Let's begin with the surface the antibody covers. It is built mostly from helices and loops, with a single strand residue joining in. Greasy side chains sit beside polar and charged ones, and in places the target's own backbone is open to hydrogen bonding. The target is a VapC family toxin from Thermodesulfobacteriota, the toxin half of a type II toxin-antitoxin system.

A word of caution: every structure and every binding outcome here is computed from predicted interfaces, and none has been measured. Whether any of these antibodies really binds is unknown.

Here are the two partners. Antibody residues are numbered straight along each chain, not by an antibody scheme.

Target sequence: MSCLLDTHALLWTLFDPSRLGTKATDCIQNPDVTVSVSIVSLWEISLKYATGKLELSGVVPDDFPAIVRQSGFELLPIDACDAATFHHLPRMEHKDPFDRLIIWQAISHKLTLISHDSAFAAYRKLGLKVLW

Starting antibody, heavy and light variable domains: VH: DVQLQESGPSLVKPSQTLSLTCSVTGDSSSNFLFSWIRKFPGNRLEYMGYVNSSGRRGYNPSLKSRISITRDTSKNQYYLDLNSVTTEDTATYYCANLLSPYWGQGTLVTVSA VL: DIVLTQSPATLSVTPGNSVSLSCRASQSVENELHWYQQKSHESPRLLIKFVSELLSGIPSRFSGSGSGTDFTLSINSVETEDFGMYFCQQSFSLPLTFGGGTKLEIK

Predicted starting complex, target first:
């Protein structure tokens, strides 16, 4: 089983794991599960930190590549195919572009998305697996 | 500010289990990932493994069959168990957050008959 | 495992002179290379993260450079408080690894 964290799930995993769902916690704790973090989430964190919409204590966005790797997670880049084929993701509802890219990566790479956002359920008919 | 302090025995006999505790005091909001590192005589540092705040753990493959790293969130403590020790496990053991200024003082553990 | 090779093993210097310490990785670690100092009877202290980012409170005479596989820690005008061990560490791949260290000592 291979999982992809959305940005909130990553932040809660690191800084407030009591906010994680039970199934999400079990998945993240399992050493046999590959857990990935998209570089899109790193971009989102850096942008929101710069605009004041995200505060971080004891770390800065620059630290996140190392934090993710030291946590036993894999960084998932956006490859050229992911970027070019993104237009195939239908507009189910208006979503922020970071979420839409992460959803597309999960579908394209056949990863189970770990997310609390119930609005992502609409993408299940497109092959998205969501866990919380 | 965060303070880390290792505690446990300074002398362990071969074939026994080495058990150490890392106690964390101060602001715990930045203490989401803890690692154990040891320094051998001759100044070689070895990363042993980690535990994060969500409970995920990982170990250096060189130690995987012998090592366990655990936590007790209610006590704000982190534990190292290393089974079946030999004299080659004599080292100073540190708990740390590797990308921060927060390392413990280290505790020397000697494995000797 | 990514092997980090530090050279020289020992570097003798008169205070006031400048030095450079080398760290080479067995494969690319991109910019995920960090430098620690350890003085006698103390714990390691992080000096520089991500090749060149000086931590708060570290004197500006310390600097780092390099990328990929070849990295350098430079100390401009060494002071007596700088003597001790220096280690590089990579965070690109688990297990995390450290270099063998360079001992900086008074000439």
């Amino acid at each position: 089983m291979s999982c992809l964290l959305d940005t909130h799930a990553l932040l809660w995993t690191l800084f407030d794991p009591s906010r994680l769902g039970t199934k999400a916690t079990d998945c993240i704790q399992n050493p046999d599960v590959t857990v990935s973090v998209s570089i899109v989430s790193l971009w989102e964190i850096s942008l929101k930190y710069a605009t004041g919409k995200l505060e971080l204590s004891g770390v800065v966005p620059d630290d996140f590549p190392a934090i993710v790797r030291q946590s036993g997670f894999e960084l998932l880049p956006i490859d050229a195919c992911d970027a070019a084929t993104f237009h195939h993701l239908p507009r189910m509802e208006h979503k922020d572009p970071f979420d839409r890219l992460i959803i597309w990566q999960a579908i394209s790479h056949k990863l189970t998305l770990i997310s609390h956002d119930s609005a992502f359920a609409a993408y299940r008919k497109l092959g998205l697996k969501v866990l919380w | 500010d965060v303070q880390l302090q290792e505690s446990g025995p300074s002398l362990v006999k071969p074939s026994q289990t080495l058990s150490l505790t890392c106690s964390v005091t101060g602001d715990s909001s930045s203490n989401f990932l803890f690692s154990w590192i040891r320094k051998f005589p001759g100044n070689r540092l070895e990363y042993m493994g980690y535990v994060n705040s969500s409970g995920r753990r990982g170990y250096n493959p060189s130690l995987k069959s012998r090592i366990s790293i655990t936590r007790d969130t209610s006590k704000n403590q982190y534990y190292l168990d290393l089974n079946s020790v030999t004299t080659e496990d004599t080292a100073t053991y540190y708990c740390a957050n590797l990308l921060s200024p927060y390392w413990g003082q280290g505790t020397l553990v000697t494995v000797s008959a | 495992d990514i092997v980090l090779t530090q050279s020289p093993a020992t570097l003798s210097v008169t205070p006031g002179n400048s030095v450079s310490l080398s760290c080479r990785a067995s494969q690319s670690v991109e910019n995920e290379l960090h430098w620690y100092q350890q003085k006698s009877h103390e714990s390691p202290r992080l000096l520089i993260k991500f090749v060149s980012e000086l931590l708060s409170g570290i004197p500006s005479r310390f600097s780092g450079s390099g990328s990929g596989t070849d990295f350098t820690l430079s100390i401009n005008s060494v002071e007596t408080e700088d003597f001790g061990m220096y280690f590089c560490q990579q965070s690109f791949s688990l297990p995390l690894t450290f270099g063998g260290g360079t001992k900086l000592e008074i000439k």

In the starting model, heavy Phe32 in CDR-H1 packs against target Leu14, Phe15, Val59 and Ile67. Heavy Arg56 in CDR-H2 hydrogen-bonds to the target backbone at Ile28, Asn30, Val33 and Gly72. On the other chain, light Lys49 forms a salt bridge with target Asp63, light Glu32 forms one with target Arg69, and light Phe92 packs on that same arginine. This is our first reference. Each trial makes several swaps at once, so credit and blame are usually shared.

## Trial 1

We make three swaps: heavy D27L + heavy R56D + light L96S, in CDR-H1, CDR-H2 and CDR-L3. Affinity is predicted to be greatly decreased relative to the reference, which stays in place. The model no longer settles on a reliable placement, so there are no new contacts to read. What is at stake is clearer: heavy Arg56 held the target backbone at four residues and packed on Phe73, while light Leu96 packed on Gln70. Heavy Asp27 had no steady contact to lose. Reversing the charge at heavy 56 probably hurts, though the trial can't isolate it.

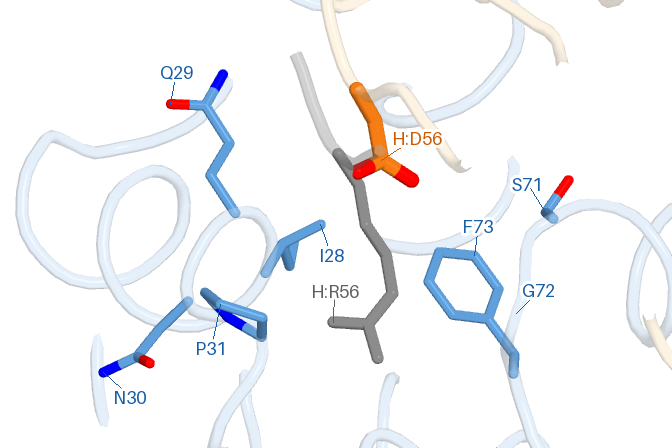
Close-up of heavy R56D, old side chain gray and new one orange, with target residues Ile28, Gln29, Asn30, Pro31, Ser71, Gly72 and Phe73 in blue. Only one of the repeated predictions is pictured each time, with dashes for its possible hydrogen bonds; the text goes by what most predictions agree on, which may be fewer bonds.

## Trial 2

Next come heavy S54D + heavy R56Y + heavy L98F + light F50Y: two swaps in CDR-H2, one in CDR-H3, one in CDR-L2. The binder with these swaps should, by prediction, bind the target far less avidly than the reference, so we keep the reference. Again the model finds no dependable placement. Heavy Arg56 is replaced once more, this time by an uncharged aromatic that may not replace its backbone hydrogen bonds. Heavy Ser54 had packed on target Thr13, and light Phe50 on Asp62, Asp63 and Ala66. Heavy Leu98 made only slight contact with Gln70.

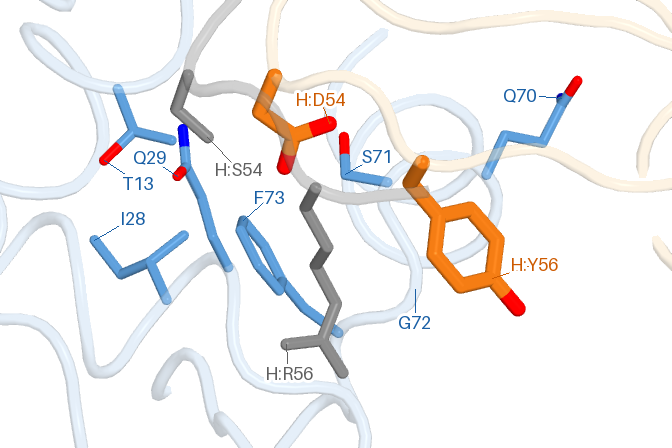
Close-up of heavy R56Y and heavy S54D, with target residues Thr13, Ile28, Gln29, Gln70, Ser71, Gly72 and Phe73.

## Trial 3

Now heavy F32Y + heavy S54I + light E32L, in CDR-H1, CDR-H2 and CDR-L1. Relative to the reference, these swaps are predicted to strengthen the association with the target, and all three carry forward. Heavy Tyr32 keeps the packing that Phe32 had. Heavy Ile54 reaches much more than serine did: target Thr13, Pro17, Leu20, Thr25 and Ile28, while its own backbone keeps the hydrogen bond to Gln29. Light Leu32 gives up the salt bridge with target Arg69 and touches its surroundings only lightly. The likeliest gain is the larger greasy side chain at heavy 54, sitting among greasy neighbors.

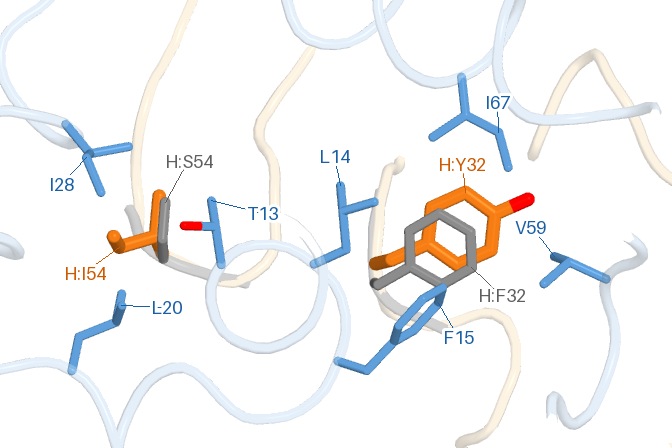
Close-up of heavy S54I and heavy F32Y, with target residues Thr13, Leu14, Phe15, Leu20, Ile28, Val59 and Ile67.

## Trial 4

The swaps are heavy Y32F + heavy R56H + light Q89R + light S91G. Affinity is predicted to be decreased relative to the reference, and nothing carries forward. Heavy His56 loses the hydrogen bonds to the target backbone at Ile28, Asn30 and Val33, and the packing on Gln29 and Phe73, leaving faint contact with Ile28 and Ser71. Light Arg89 gains a hydrogen bond to Gln70, while light Gly91 loses its packing there. Histidine is shorter than arginine, which may be why it falls short at heavy 56.

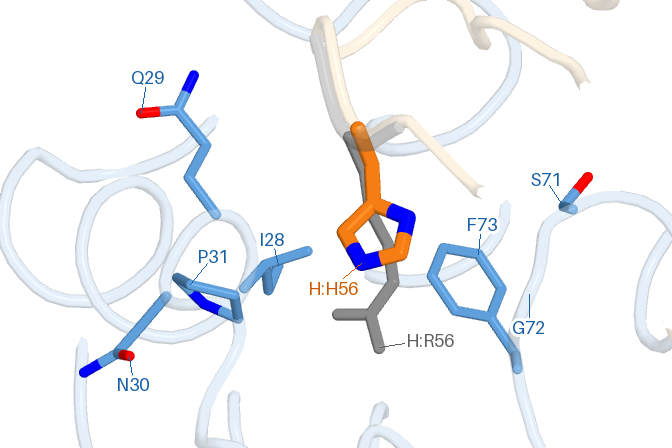
Close-up of heavy R56H, with target residues Ile28, Gln29, Asn30, Pro31, Ser71, Gly72 and Phe73.

## Trial 5

Here we test heavy G55Q + light L32I + light S91R + light F92Y. The binder with these swaps is expected to bind the target far less avidly than the reference, which stands. Yet light Tyr92 keeps both the packing on target Arg69 and the hydrogen bond from its own backbone, and light Arg91 still packs on Gln70. Heavy Gln55 barely meets Gln29, just as glycine did. Elsewhere, heavy Leu99 loses its packing on Ala66 and heavy Ser29 its packing on Ser57. These modest losses don't explain so large a predicted drop.

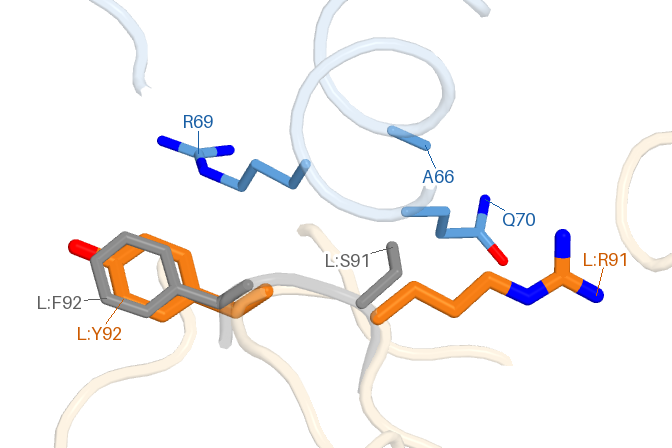
Close-up of light S91R and light F92Y, with target residues Ala66, Arg69 and Gln70.

## Trial 6

The set is heavy R56K + heavy L99P + light F92N + light L94F. Relative to the reference, it is predicted to weaken the association with the target greatly, so we leave it behind. Heavy Lys56 keeps the positive charge and the hydrogen bonds to the backbone of Asn30 and Val33, but loses the one to Ile28. Heavy Pro99, in CDR-H3, no longer packs on target Asp63 and Ala66. Light Asn92 hydrogen-bonds to Arg69 but stops packing on it, and light Phe94 finds no steady partner. The lost packing probably contributes, but we can't divide the blame.

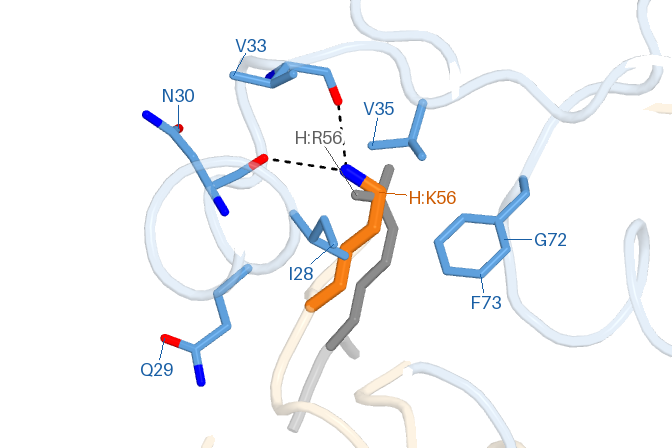
Close-up of heavy R56K, with target residues Ile28, Gln29, Asn30, Val33, Val35, Gly72 and Phe73.

## Trial 7

We try heavy R56M + light F92K + light L94E. Affinity is predicted to be greatly decreased relative to the reference, and the reference holds. The model can't place this variant reliably, so we reason from what was there. Heavy Arg56 made its backbone hydrogen bonds, and methionine has no charge and little capacity to replace them. Light Phe92 packed on target Arg69, where a lysine now brings like charge. Light Leu94 had only glancing contacts.

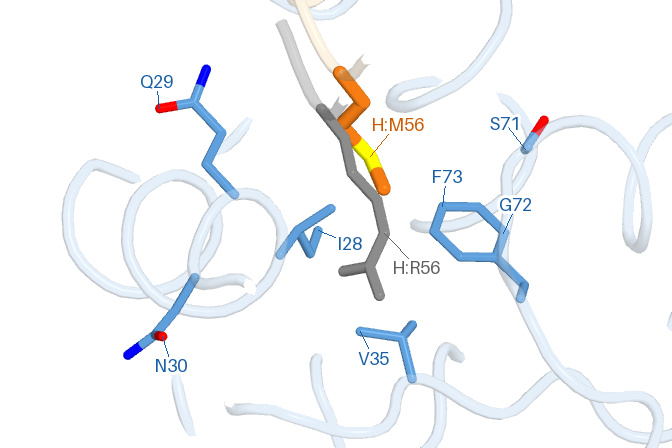
Close-up of heavy R56M, with target residues Ile28, Gln29, Asn30, Val35, Ser71, Gly72 and Phe73.

## Trial 8

Now heavy Y32K + heavy L33Y + light F92N + light L94R. The binder with these swaps should, by prediction, bind the target less avidly than the reference, so none is kept. There are real gains: light Arg94 forms a salt bridge with target Glu74 and hydrogen bonds to the backbone of Arg69 and Phe73, and heavy Tyr33 hydrogen-bonds to the backbone of Gln70. Against them, heavy Lys32 loses almost all the packing on Leu14, Phe15, Val59 and Ile67. A charged side chain probably suits that greasy pocket poorly, and the new polar contacts don't appear to make up for it.

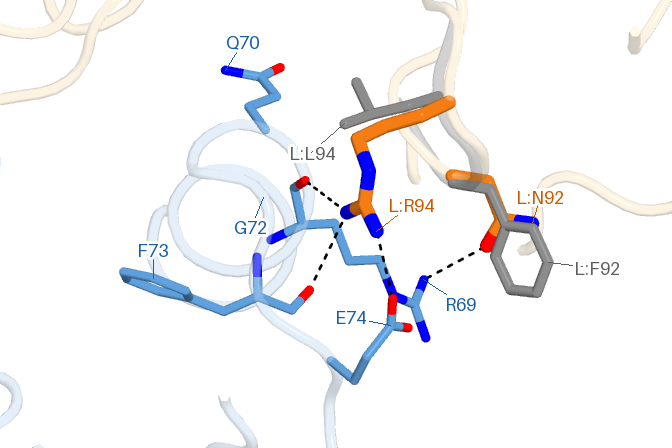
Close-up of light L94R and light F92N, with target residues Arg69, Gln70, Gly72, Phe73 and Glu74.

## Trial 9

The swaps are heavy S30L + heavy Y32F + heavy S53L + heavy L98A. Relative to the reference, they are predicted to strengthen the association with the target, and all four carry forward. Heavy Leu30 now packs on target Gly58. Heavy Phe32 keeps Phe15, Val59 and Ile67. Heavy Leu53 gives up serine's hydrogen bonds to the backbone of Thr13 and Leu14, but packs on both Phe15 and Pro17. Heavy Ala98 touches Gln70 as lightly as leucine did. Extra greasy contact along CDR-H1 and CDR-H2 is a plausible source of the gain, shared among the swaps.

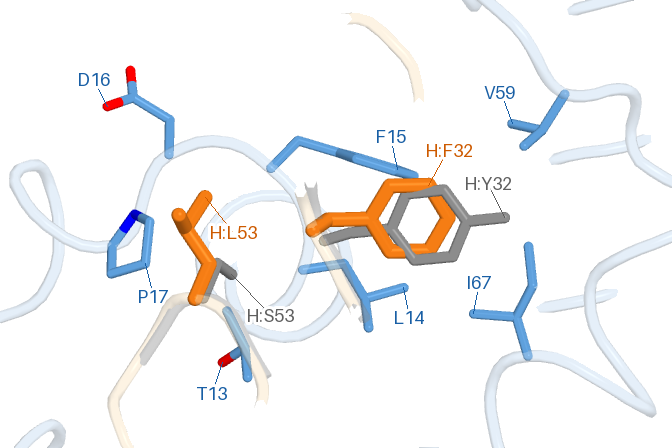
Close-up of heavy Y32F and heavy S53L, with target residues Thr13, Leu14, Phe15, Asp16, Pro17, Val59 and Ile67.

## Trial 10

Four more heavy swaps: L30I + F32L + I54K + R57V. Affinity is predicted to be greatly decreased relative to the reference, which remains. No trustworthy placement emerges. Heavy Ile54 had been packing on Thr13, Pro17, Leu20, Thr25 and Ile28, and a charged lysine is probably a poor match for that mostly greasy setting. Heavy Phe32 also shrinks to a leucine without the aromatic ring. Heavy Arg57 had only brushed Pro31.

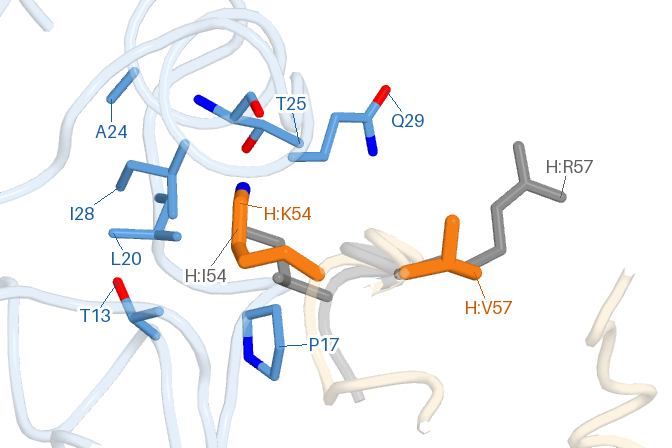
Close-up of heavy I54K and heavy R57V, with the variant laid onto the earlier design's pose, and target residues Thr13, Pro17, Leu20, Ala24, Thr25, Ile28 and Gln29.

## Trial 11

We swap heavy N52L + heavy P101E + light S91L + light F92W. The binder with these swaps is expected to bind the target more avidly than the reference, and all four join it. Heavy Leu52 now packs on target Ser71 and Phe73, where asparagine hardly touched them. Light Leu91 moves its packing from Gln70 to Ala66. Light Trp92 keeps the packing on Arg69 and the hydrogen bond from its own backbone. Heavy Glu101 touches nothing steadily, before or after. The larger greasy side chains probably help, but no single swap can claim the gain.

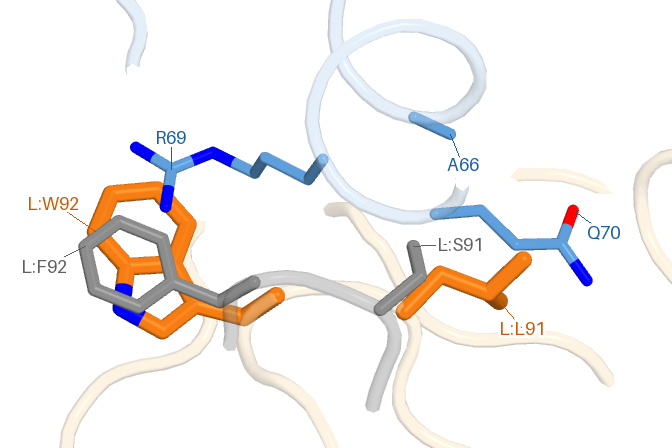
Close-up of light S91L and light F92W, with target residues Ala66, Arg69 and Gln70.

## Trial 12

Next, heavy S29R + heavy Y50F + light F50L + light L91F. Relative to the reference, these swaps are predicted to leave the association with the target about the same, so the reference is unchanged. Heavy Arg29 adds packing on Phe15, Leu56 and Val59, plus a hydrogen bond to the backbone of Leu56. Heavy Phe50 keeps its packing on Ser71 but loses the hydrogen bond to that residue's backbone, as expected without tyrosine's hydroxyl. Light Leu50 trades Asp63 and Ala66 for Asp62, and light Phe91 adds Gln70. Gains and losses may simply cancel.

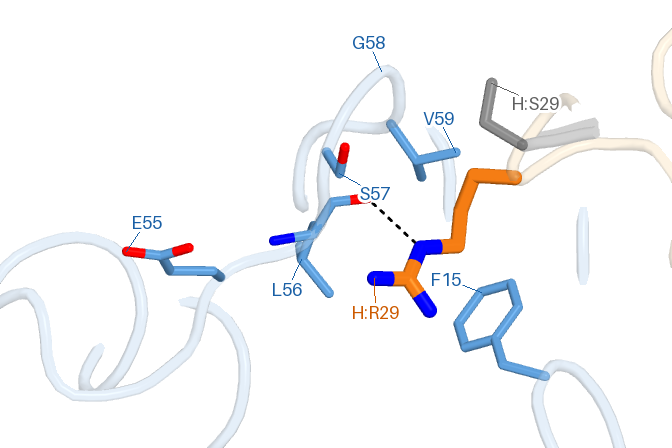
Close-up of heavy S29R, with target residues Phe15, Glu55, Leu56, Ser57, Gly58 and Val59.

## Trial 13

Three swaps in CDR-H1: heavy L30I + heavy F32Y + heavy L33Y. Affinity is predicted to be roughly matched to the reference, and we carry nothing forward. Heavy Tyr32 still packs on Phe15, Val59 and Ile67, though not Leu14. Heavy Tyr33 keeps its packing on Gln70 and adds a hydrogen bond to that residue's backbone. Meanwhile heavy Tyr47 loses its hydrogen bond to Gln70, and light Leu96 its packing there. Tyrosine's similar size and aromatic ring probably let it stand in for phenylalanine at heavy 32.

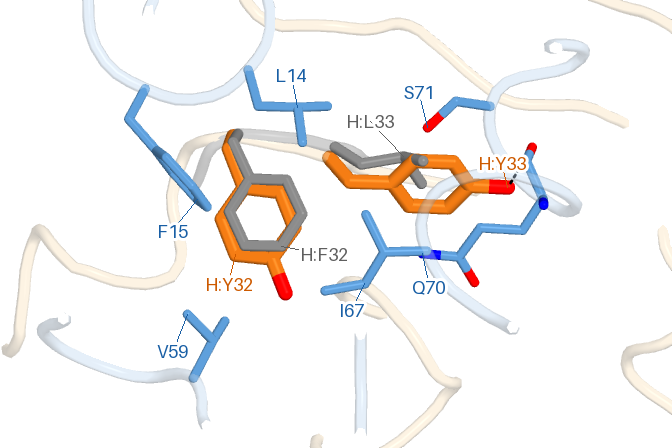
Close-up of heavy F32Y and heavy L33Y, with target residues Leu14, Phe15, Val59, Ile67, Gln70 and Ser71.

## Trial 14

In CDR-H2 we make heavy L53Y + heavy I54D + heavy R57K. The binder with these swaps should, by prediction, bind the target less avidly than the reference, which stays. Heavy Asp54 keeps Pro17 and the hydrogen bond from its own backbone to Gln29, but loses its packing on Thr13, Thr25, Ile28 and Gln29. Heavy Tyr53 holds Pro17 and lets go of Phe15. A small, charged side chain probably can't fill the space isoleucine did.

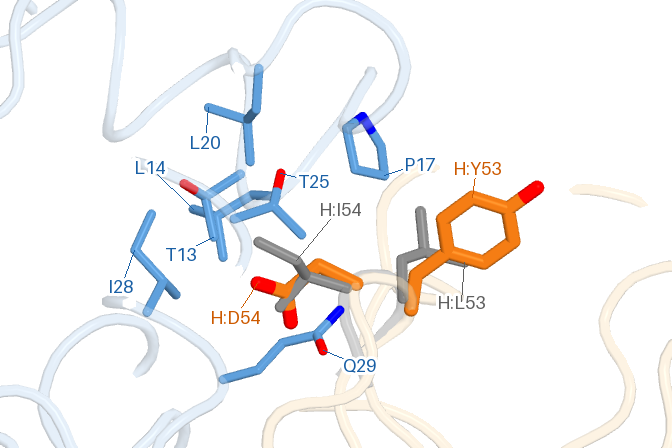
Close-up of heavy I54D and heavy L53Y, with target residues Thr13, Leu14, Pro17, Leu20, Thr25, Ile28 and Gln29.

## Trial 15

The swaps are heavy I54N + light L32Q + light L96Y. Relative to the reference, they are predicted to weaken the association with the target greatly, and we set them aside. Heavy Asn54 keeps Thr13 and Pro17 but loses Thr25, Ile28 and Gln29. Light Gln32 loses its packing on Pro65 and Ala66. Light Tyr96 still packs on Gln70 and gains a hydrogen bond to the backbone of Arg69. Two greasy side chains have become polar at greasy contacts, which probably costs more than the new bond returns.

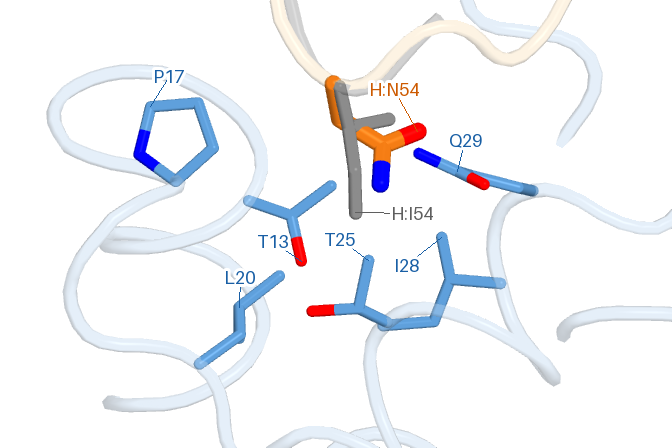
Close-up of heavy I54N, with target residues Thr13, Pro17, Leu20, Thr25, Ile28 and Gln29.

## Trial 16

We take heavy F32Y + heavy L53F + light L91W + light L96H. Affinity is predicted to be decreased relative to the reference, so the reference stands. Heavy Tyr32 holds Leu14 and Ile67 but loses Phe15 and Val59, and heavy Phe53 keeps Pro17 but also loses Phe15. Light Trp91 adds Gln70 to Ala66, and light His96 still packs on Gln70. The reduced packing around target Phe15 may matter most, since the light-chain contacts hold up.

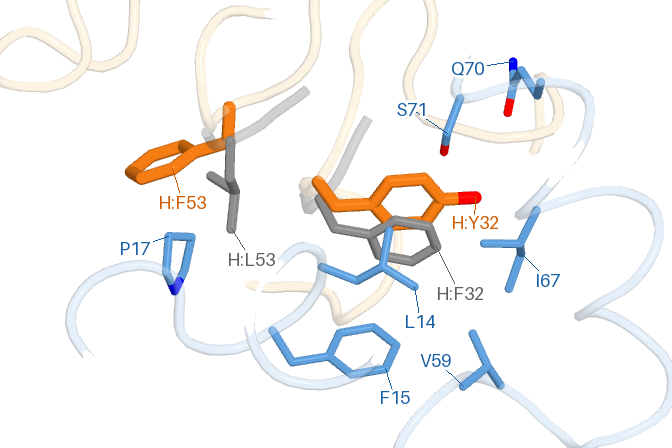
Close-up of heavy F32Y and heavy L53F, with target residues Leu14, Phe15, Pro17, Val59, Ile67, Gln70 and Ser71.

## Where we end up

The best design overall is the one that came out of trial 11, and it is predicted to bind far better than the starting antibody. Compared with that start, it carries heavy S30L, N52L, S53L, S54I, L98A and P101E, and light E32L, S91L and F92W. Heavy Phe32 went to tyrosine and came back.

Final antibody, heavy and light variable domains: VH: DVQLQESGPSLVKPSQTLSLTCSVTGDSSLNFLFSWIRKFPGNRLEYMGYVLLIGRRGYNPSLKSRISITRDTSKNQYYLDLNSVTTEDTATYYCANALSEYWGQGTLVTVSA VL: DIVLTQSPATLSVTPGNSVSLSCRASQSVENLLHWYQQKSHESPRLLIKFVSELLSGIPSRFSGSGSGTDFTLSINSVETEDFGMYFCQQLWSLPLTFGGGTKLEIK

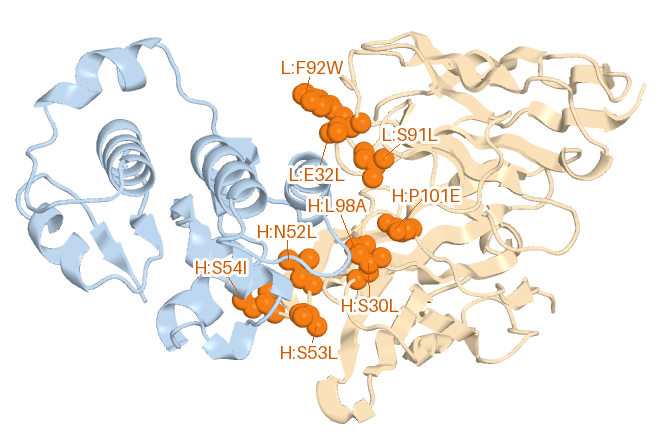
The whole final complex, target pale blue and antibody pale orange, with the side chains that differ from the start shown as orange spheres.

## What this target wants from a binder

The predictions favor a greasy CDR-H2 with one arginine in it. At heavy 54, isoleucine covers target Thr13, Pro17, Thr25 and Ile28, and every trial that put aspartate, asparagine or lysine there fell behind. At heavy 53, leucine spans Phe15 and Pro17, and the trials with tyrosine or phenylalanine did worse. At heavy 52, leucine arrived with a predicted gain. Arginine at heavy 56 looks hardest to replace: aspartate, tyrosine, histidine, lysine and methionine all came with losses, though always alongside other swaps.

Heavy 32 wants an aromatic. Phenylalanine and tyrosine both appear in good designs, while the trials with lysine or leucine lost ground.

On the light chain, position 92 favors a large aromatic over target Arg69. Tryptophan came with a gain, and lysine and asparagine with losses; tyrosine also sat in a losing set, for reasons the contacts don't show. Leucine suits light 32, beside Pro65 and Ala66, and light 91, beside Ala66, where phenylalanine also held level. Leucine at light 96, on Gln70, is best left alone on present evidence. Light Lys49, paired with target Asp63, was never tested.

So avoid placing charged or polar side chains against the greasy patches, and don't assume that a new hydrogen bond or salt bridge will pay for lost packing. Because the swaps came in groups, treat each of these as a lead to test one at a time.